# A helical minibinder for a Flammeovirgaceae tetratricopeptide repeat protein

The starting design is a 64-residue, four-helix minibinder that lies against a mostly helical surface of a Flammeovirgaceae tetratricopeptide repeat protein. All structures and outcomes here are computed predictions, and none is measured.

Target sequence: MNNEKKLKINELFGQLKQVTDQEQIKEIESTILSLWLHSDNTSIEGLMAEGMEQMKESQYTEALDTFGRVIKMDPLYVEGWNKRAIVYYLRGEFKRAMNDIQRALIIEPRHFAAMSGMANIYREVLAYKRALGVLERMTQISPHRQTLDEQIRALKEKI

Starting binder sequence: MKKSLNEEFTEILREAREEGRSLEDAMREYAEWFESGDYDDDAFEEDLNADNSEIDDLVDELRD

Modelled complex:
């Protein structure tokens, strides 16, 4: 990821600390996700589109292979790990999904979509205190997102 | 014996540091090992609970 893209993403995370309008927060988060997804490598762009289509068609074995190829081509491209984690999650392979999420979070510690996946896995395995810890980490990234407060409140009632 | 996911990742990171290889190279090596399936699933649950401070330190060092 080039320096201009990193600076833009950092600026957007800075905005998340200040903005309180919920529609603006969603727009900022969507822009960050789009910037993470973009790659200057046209082969990666093509494989990502193929893998995402395979996911939509529930061709999970093919999607795992496709995203695995993306990861081998550029192991620092966070979306390769994040998307493969989603496929593992959809197959119920939570340990493998968590592995890929953890690699994504090594590359990008503020990857809130990967954190959401981590919290979802912890909820699926009834690890509610750990799910809560992940959600609380997410509030440090996007402190004014009201849906996080609602999720935290609901989760605390299960503990 | 088969290694846990984080045990293998830590060893790959340590070796990359010793050999002057990049984080990118270490992550690619790990990805190839992970696809081989040669890991201990039972130890995976312990890795979810493990202290990752050494991994974080090695990653920070190798990122340059």
């Amino acid at each position: 990821m080039n320096n201009e893209k990193k600076l833009k993403i950092n600026e957007l995370f800075g905005q998340l600390k200040q903005v309180t309008d919920q529609e603006q927060i969603k727009e900022i988060e969507s822009t960050i996700l789009s910037l993470w997804l973009h790659s200057d490598n046209t082969s990666i762009e093509g494989l990502m589109a193929e893998g995402m289509e395979q996911m939509k068609e529930s061709q999970y074995t093919e999607a795992l292979d496709t995203f695995g190829r993306v990861i081998k081509m550029d192991p620092l491209y966070v979306e390769g790990w994040n998307k493969r984690a989603i496929v593992y999650y959809l197959r119920g392979e939570f340990k493998r999904a968590m592995n890929d999420i953890q690699r994504a979070l090594i590359i990008e510690p503020r990857h809130f979509a990967a954190m959401s996946g981590m919290a979802n896995i912890y909820r699926e395995v009834l690890a509610y205190k750990r799910a809560l810890g992940v959600l609380e980490r997410m509030t440090q990234i996007s402190p004014h997102r009201q849906t996080l407060d609602e999720q935290i409140r609901a989760l605390k009632e299960k503990i | 014996m088969k290694k846990s996911l984080n045990e293998e990742f830590t060893e790959i990171l340590r070796e990359a540091r010793e050999e002057g290889r990049s984080l990118e190279d270490a992550m690619r090596e790990y990805a190839e090992w992970f696809e081989s399936g040669d890991y201990d699933d039972d130890a995976f649950e312990e890795d979810l609970n493990a202290d990752n401070s050494e991994i974080d330190d090695l990653v920070d060092e190798l990122r340059d």

Binder helix 2 supplies much of the interface. Its M27 rests among target P75, W81, R103 and I107, Y30 hydrogen-bonds to target N99 and R103, and E35 pairs with target K72 and R84. Helix 3 lies along target K95 and M98, while helices 1 and 4 meet target I106. Throughout, residues numbered above 64 belong to the target and the rest to the binder.

## M27L+Y30Q

M27L+Y30Q scores below the starting design, which is kept. L27 no longer reaches target P75. Q30 retains the hydrogen bond to N99 but gives up the one to R103, along with the ring's packing. Both side chains cover less surface, though neither can be blamed individually.

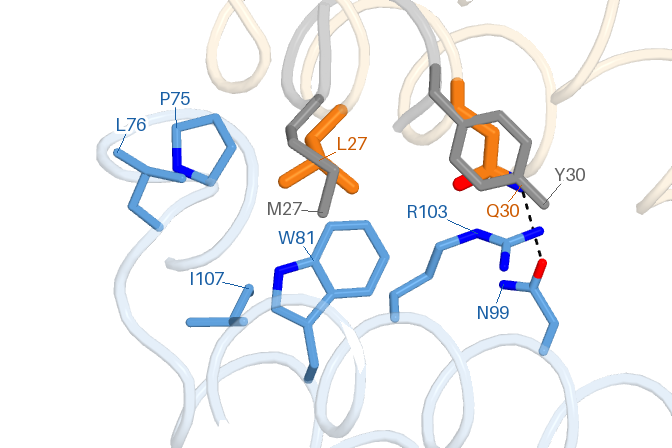
M27L+Y30Q near target P75, W81, N99 and R103, with old side chains in gray, new ones in orange and target residues in blue. Each close-up shows one of several predicted models, with close polar atoms joined by dashes; some don't hold up in repeat predictions, and the text doesn't count them.

## N52K+D56L

With N52K+D56L the modelled interface improves, making this the best design so far. Neither original residue has a steady target contact, and now K52 grazes target Q102 and L56 grazes I106. Leucine plausibly suits that nonpolar neighbour better than aspartate does, but such light contacts explain little, and the replacements share the credit.

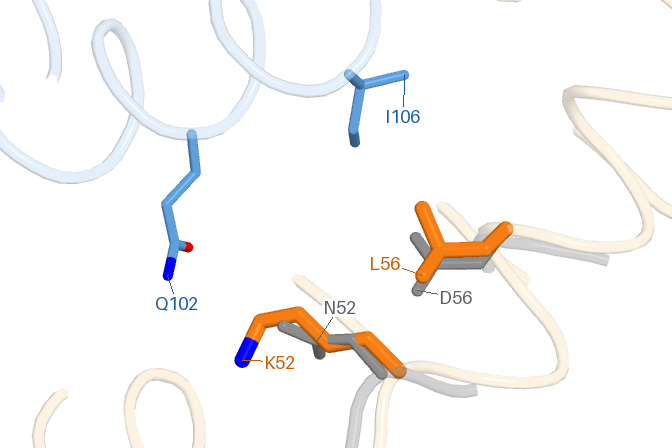
N52K+D56L beside target Q102 and I106.

## F34Y

F34Y brings a predicted loss against the best design so far and is dropped. Tyrosine lies against target R96 and N99 just as phenylalanine does, and its hydroxyl gains no hydrogen bond. An unpartnered polar group may be costly here, although the contacts do not settle the cause.

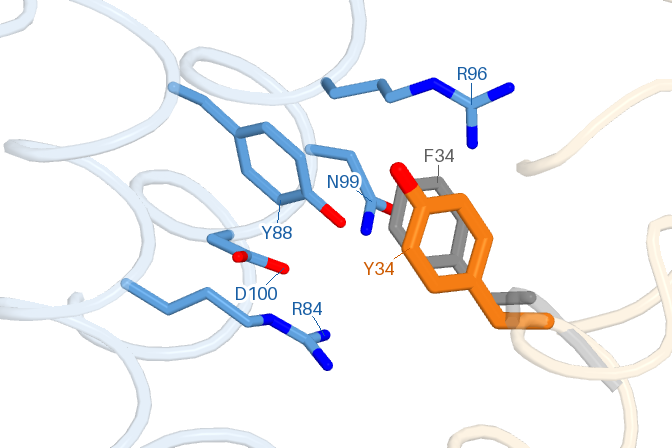
F34Y among target R84, Y88, R96, N99 and D100.

## F34H+V59S

F34H+V59S is also predicted to bind worse and is set aside. Histidine leaves target R96 and N99 for Y88, while serine still touches I106 as valine does. Both replacements trade nonpolar surface for polar groups, which may weaken the packing.

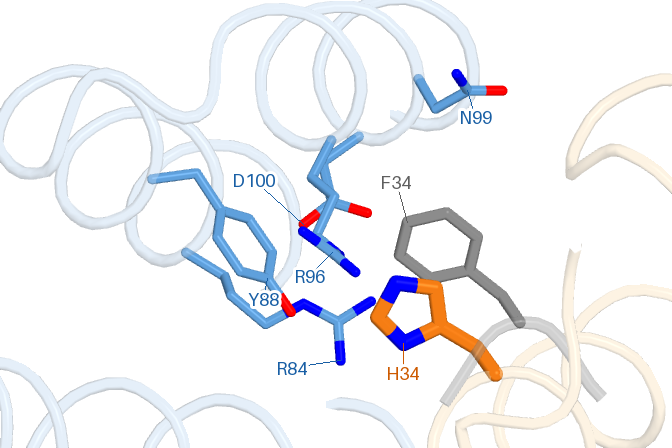
F34H, from F34H+V59S, with target R84, Y88, R96 and N99.

## A31N

A31N yields a predicted gain and joins N52K+D56L in the best design so far. Alanine touches only target W81. Asparagine keeps that contact, reaches I71 and hydrogen-bonds to R84. The small neutral amide seems to fill spare room while offering the arginine a partner.

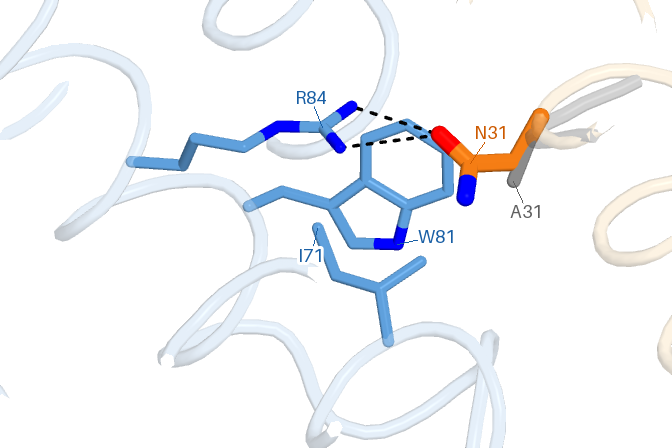
A31N with target I71, W81 and R84.

## R28Y

R28Y scores about level with the best design so far and is not adopted. Arginine hydrogen-bonds to the backbone of target K72 and rests on P75, whereas tyrosine packs against both. The added packing may offset the missing bond.

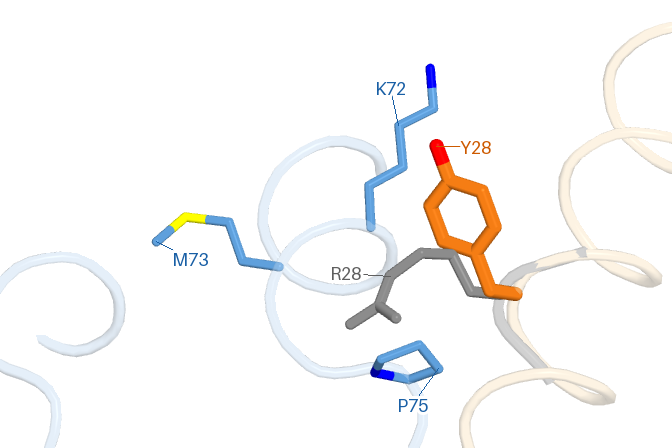
R28Y next to target K72, M73 and P75.

## R28D+R63A

R28D+R63A is much less likely to bind, by the model, and is discarded. The binder cannot be placed reliably, so its new contacts are unknown. The original arginines bond to the target backbone, R28 at K72 and R63 at I106 and I107. Neither new side chain can donate such bonds, a possible reason for the loss.

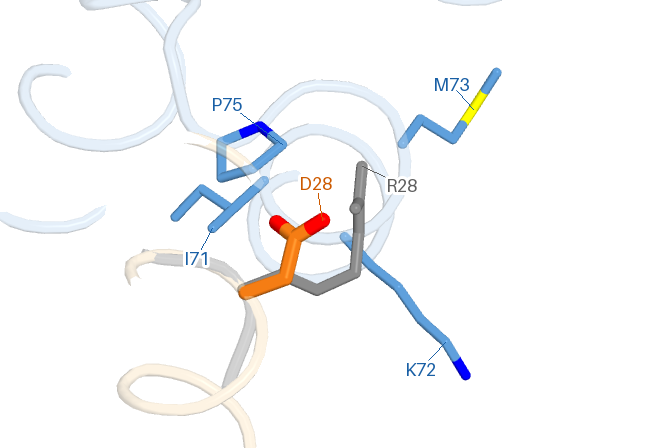
R28D, from R28D+R63A, laid onto the earlier design's pose near target K72 and P75.

## D41G

The modelled interface deteriorates with D41G, so aspartate stays. D41 only brushes target K95, and glycine makes a backbone hydrogen bond to it, but binder R63 loses its bond to I107. Glycine may loosen helix 3, and it removes a negative charge near the target's basic K95 and R96.

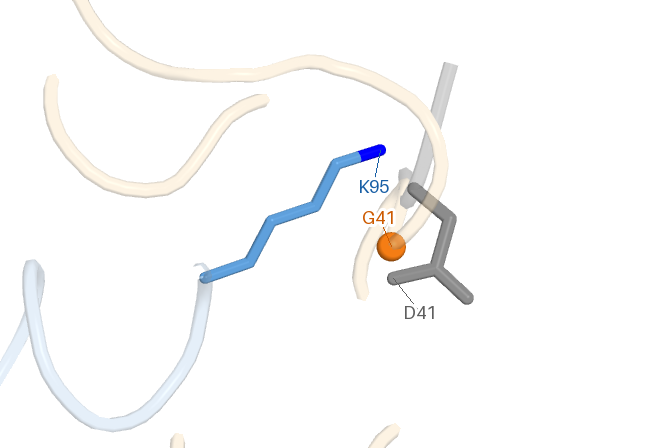
D41G beside target K95.

## E35Y+R63D

E35Y+R63D causes a large predicted loss and is rejected. The model settles on no dependable pose. Tyrosine cannot reproduce the salt bridge from E35 to target R84, and aspartate would put negative charge where R63 meets the backbone carbonyls of I106 and I107. Either could account for the result.

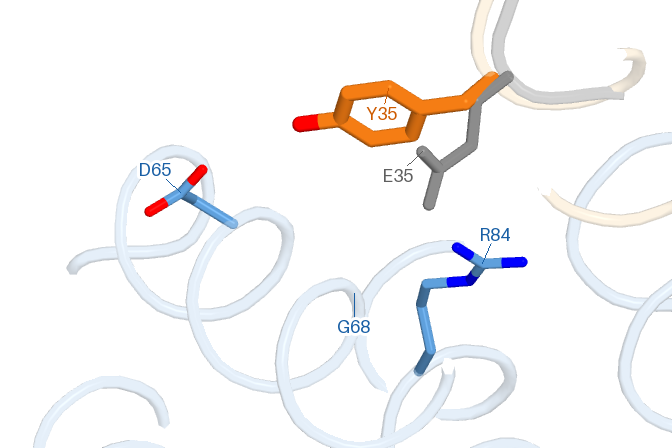
E35Y, from E35Y+R63D, with target D65, G68 and R84.

## M27G+R63E

M27G+R63E scores far below the best design so far, which stands. Again the binder's placement is uncertain. Glycine removes the side chain that fills the space among target P75, W81, R103 and I107, and glutamate cannot supply the backbone bonds of R63. Their separate costs are unknown.

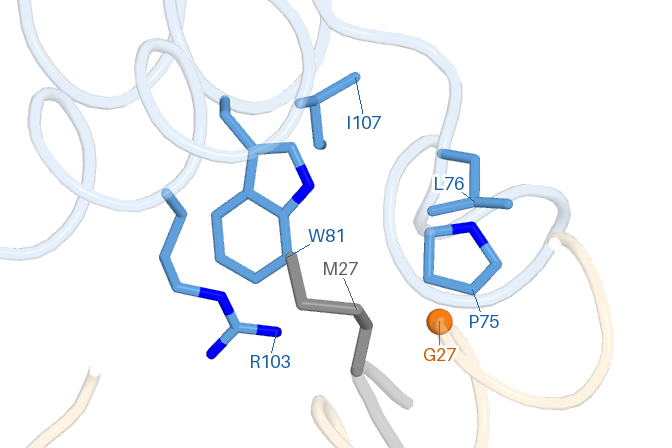
M27G, from M27G+R63E, amid target P75, W81, R103 and I107.

## F34H

F34H alone, now in a design carrying N31, is predicted to bind much worse and is not kept. Histidine touches and hydrogen-bonds to target N99 but loses phenylalanine's packing on R96. Taken with F34Y, this suggests that the site prefers a wholly nonpolar ring.

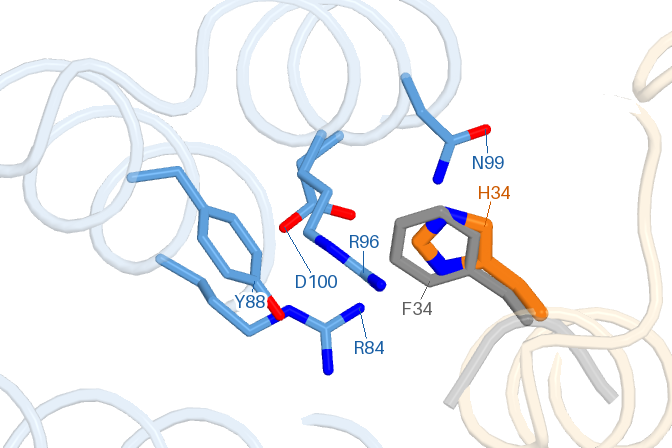
F34H near target R84, Y88, R96 and N99.

## M27L+R63K

M27L+R63K leaves the predicted binding essentially unchanged and is not carried forward. Leucine holds target P75, W81 and I107 but loses R103. Lysine keeps the backbone bond to I106 without the one to I107. Preserving a hydrophobic side chain at 27 and a positive donor at 63 appears sufficient. Leucine's tolerance here also casts suspicion on Y30Q in the earlier pair, though the backgrounds differ.

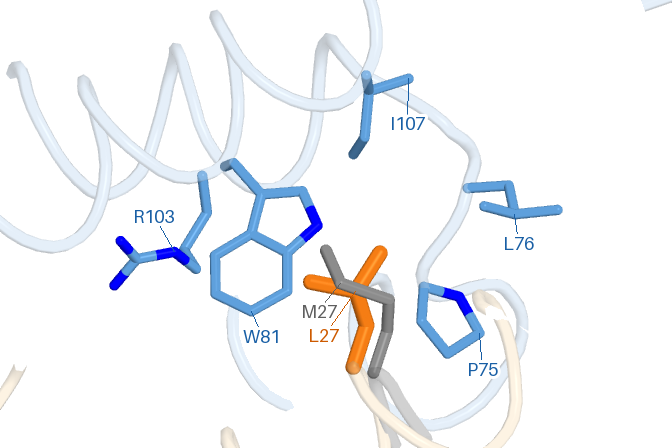
M27L, from M27L+R63K, with target P75, W81, R103 and I107.

## Y39E

Y39E scores below the best design so far, and tyrosine is retained. Its hydrogen bond to target R96 becomes a salt bridge, while binder R63 loses its bond to I107. An exposed charge pair may not make up for the ring, but the contacts give no clear explanation.

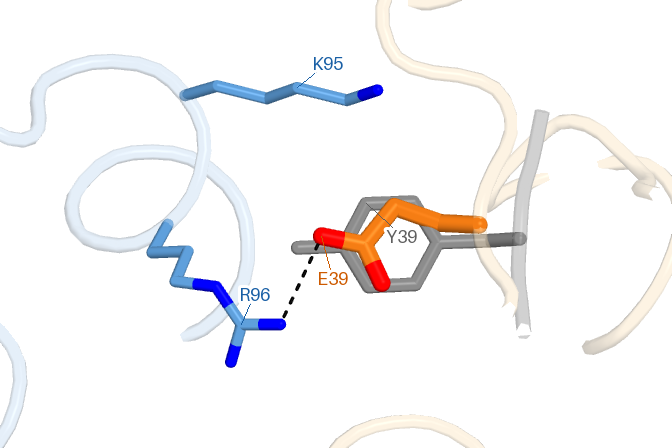
Y39E beside target K95 and R96.

## F9W+D41N

With F9W+D41N the modelled interface deteriorates sharply, and both are dropped. Tryptophan sits on target R103 and I106 as phenylalanine does, and N41 makes a backbone hydrogen bond to K95. Elsewhere, binder L5 loses N99 and R63 loses I107. The larger ring may crowd its neighbours, or the missing charge at 41 may matter, as suggested for D41G.

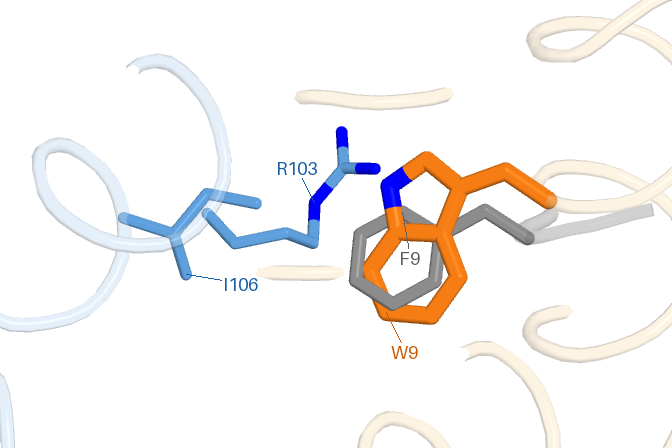
F9W, from F9W+D41N, against target R103 and I106.

## N31D+K52N

N31D+K52N produces a large predicted loss and is discarded. The binder shifts, and D31 holds none of asparagine's contacts with target I71, W81 and R84. The restored N52 meets I106, where K52 only grazes Q102. Although aspartate could in principle pair with R84, a charge beside I71 and W81 may be too costly to bury.

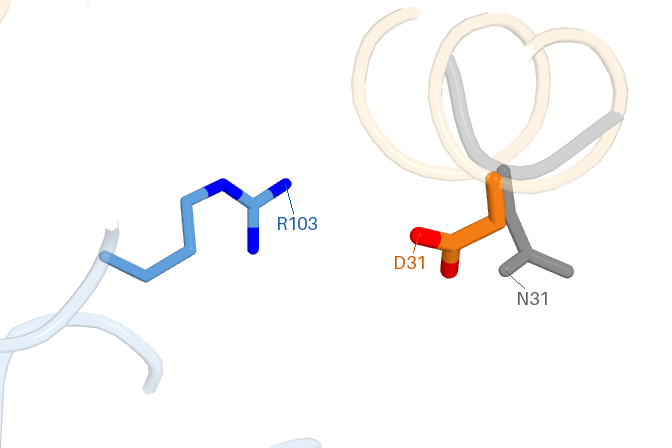
N31D, from N31D+K52N, near target R103, with the old binder laid onto the new pose.

## M27L+N31D

M27L+N31D is far less likely to bind, by the model, and is not adopted. The pose moves again: L27 keeps only target P75, and D31 leaves its site to skim R103. Since M27L is tolerated alongside R63K and both designs with D31 shift, the aspartate is the likelier cause, though it is never tested alone.

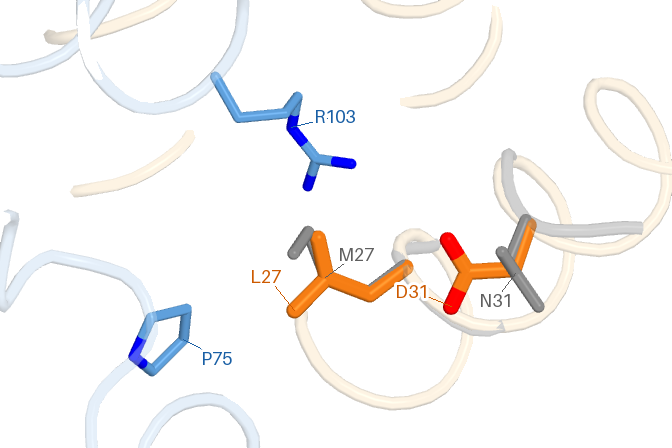
M27L+N31D near target P75 and R103, with the old binder laid onto the new pose.

## The resulting complex

The best design overall is A31N+N52K+D56L. It is predicted to bind far better than the starting design, and the model is confident in its interface.

Final binder sequence: MKKSLNEEFTEILREAREEGRSLEDAMREYNEWFESGDYDDDAFEEDLNADKSEILDLVDELRD

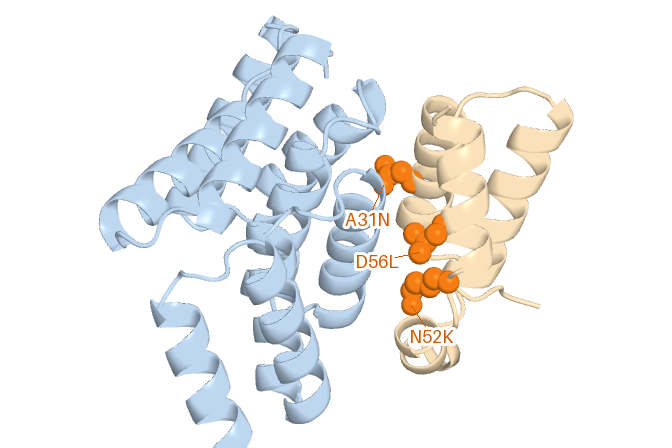
The whole final complex, with the target in pale blue, the binder in pale orange and side chains that differ from the start as orange spheres.

## What this target wants

The predictions favor an interface built on binder helix 2. Position 27 suits methionine or leucine against target P75, W81 and I107, and position 31 a neutral asparagine that touches I71 and W81 and bonds to R84. Phenylalanine is preferred at 34, along R96 and N99, and tyrosine at 39, bonded to R96. Position 28 accepts arginine or tyrosine.

Evidence from paired replacements supports keeping F9 on target R103 and I106, Y30 on N99 and R103, E35 opposite R84, and arginine or lysine at 63 to meet the backbone of I106. K52 and L56 are favored together at the edge.

The predictions discourage polar rings at 34, glycine at 41 and, less directly, aspartate at 31 or an acidic residue at 63. Despite the target's many basic residues, added negative charge brings no predicted gain in these designs, and a new hydrogen bond or salt bridge looks most useful when the existing packing survives.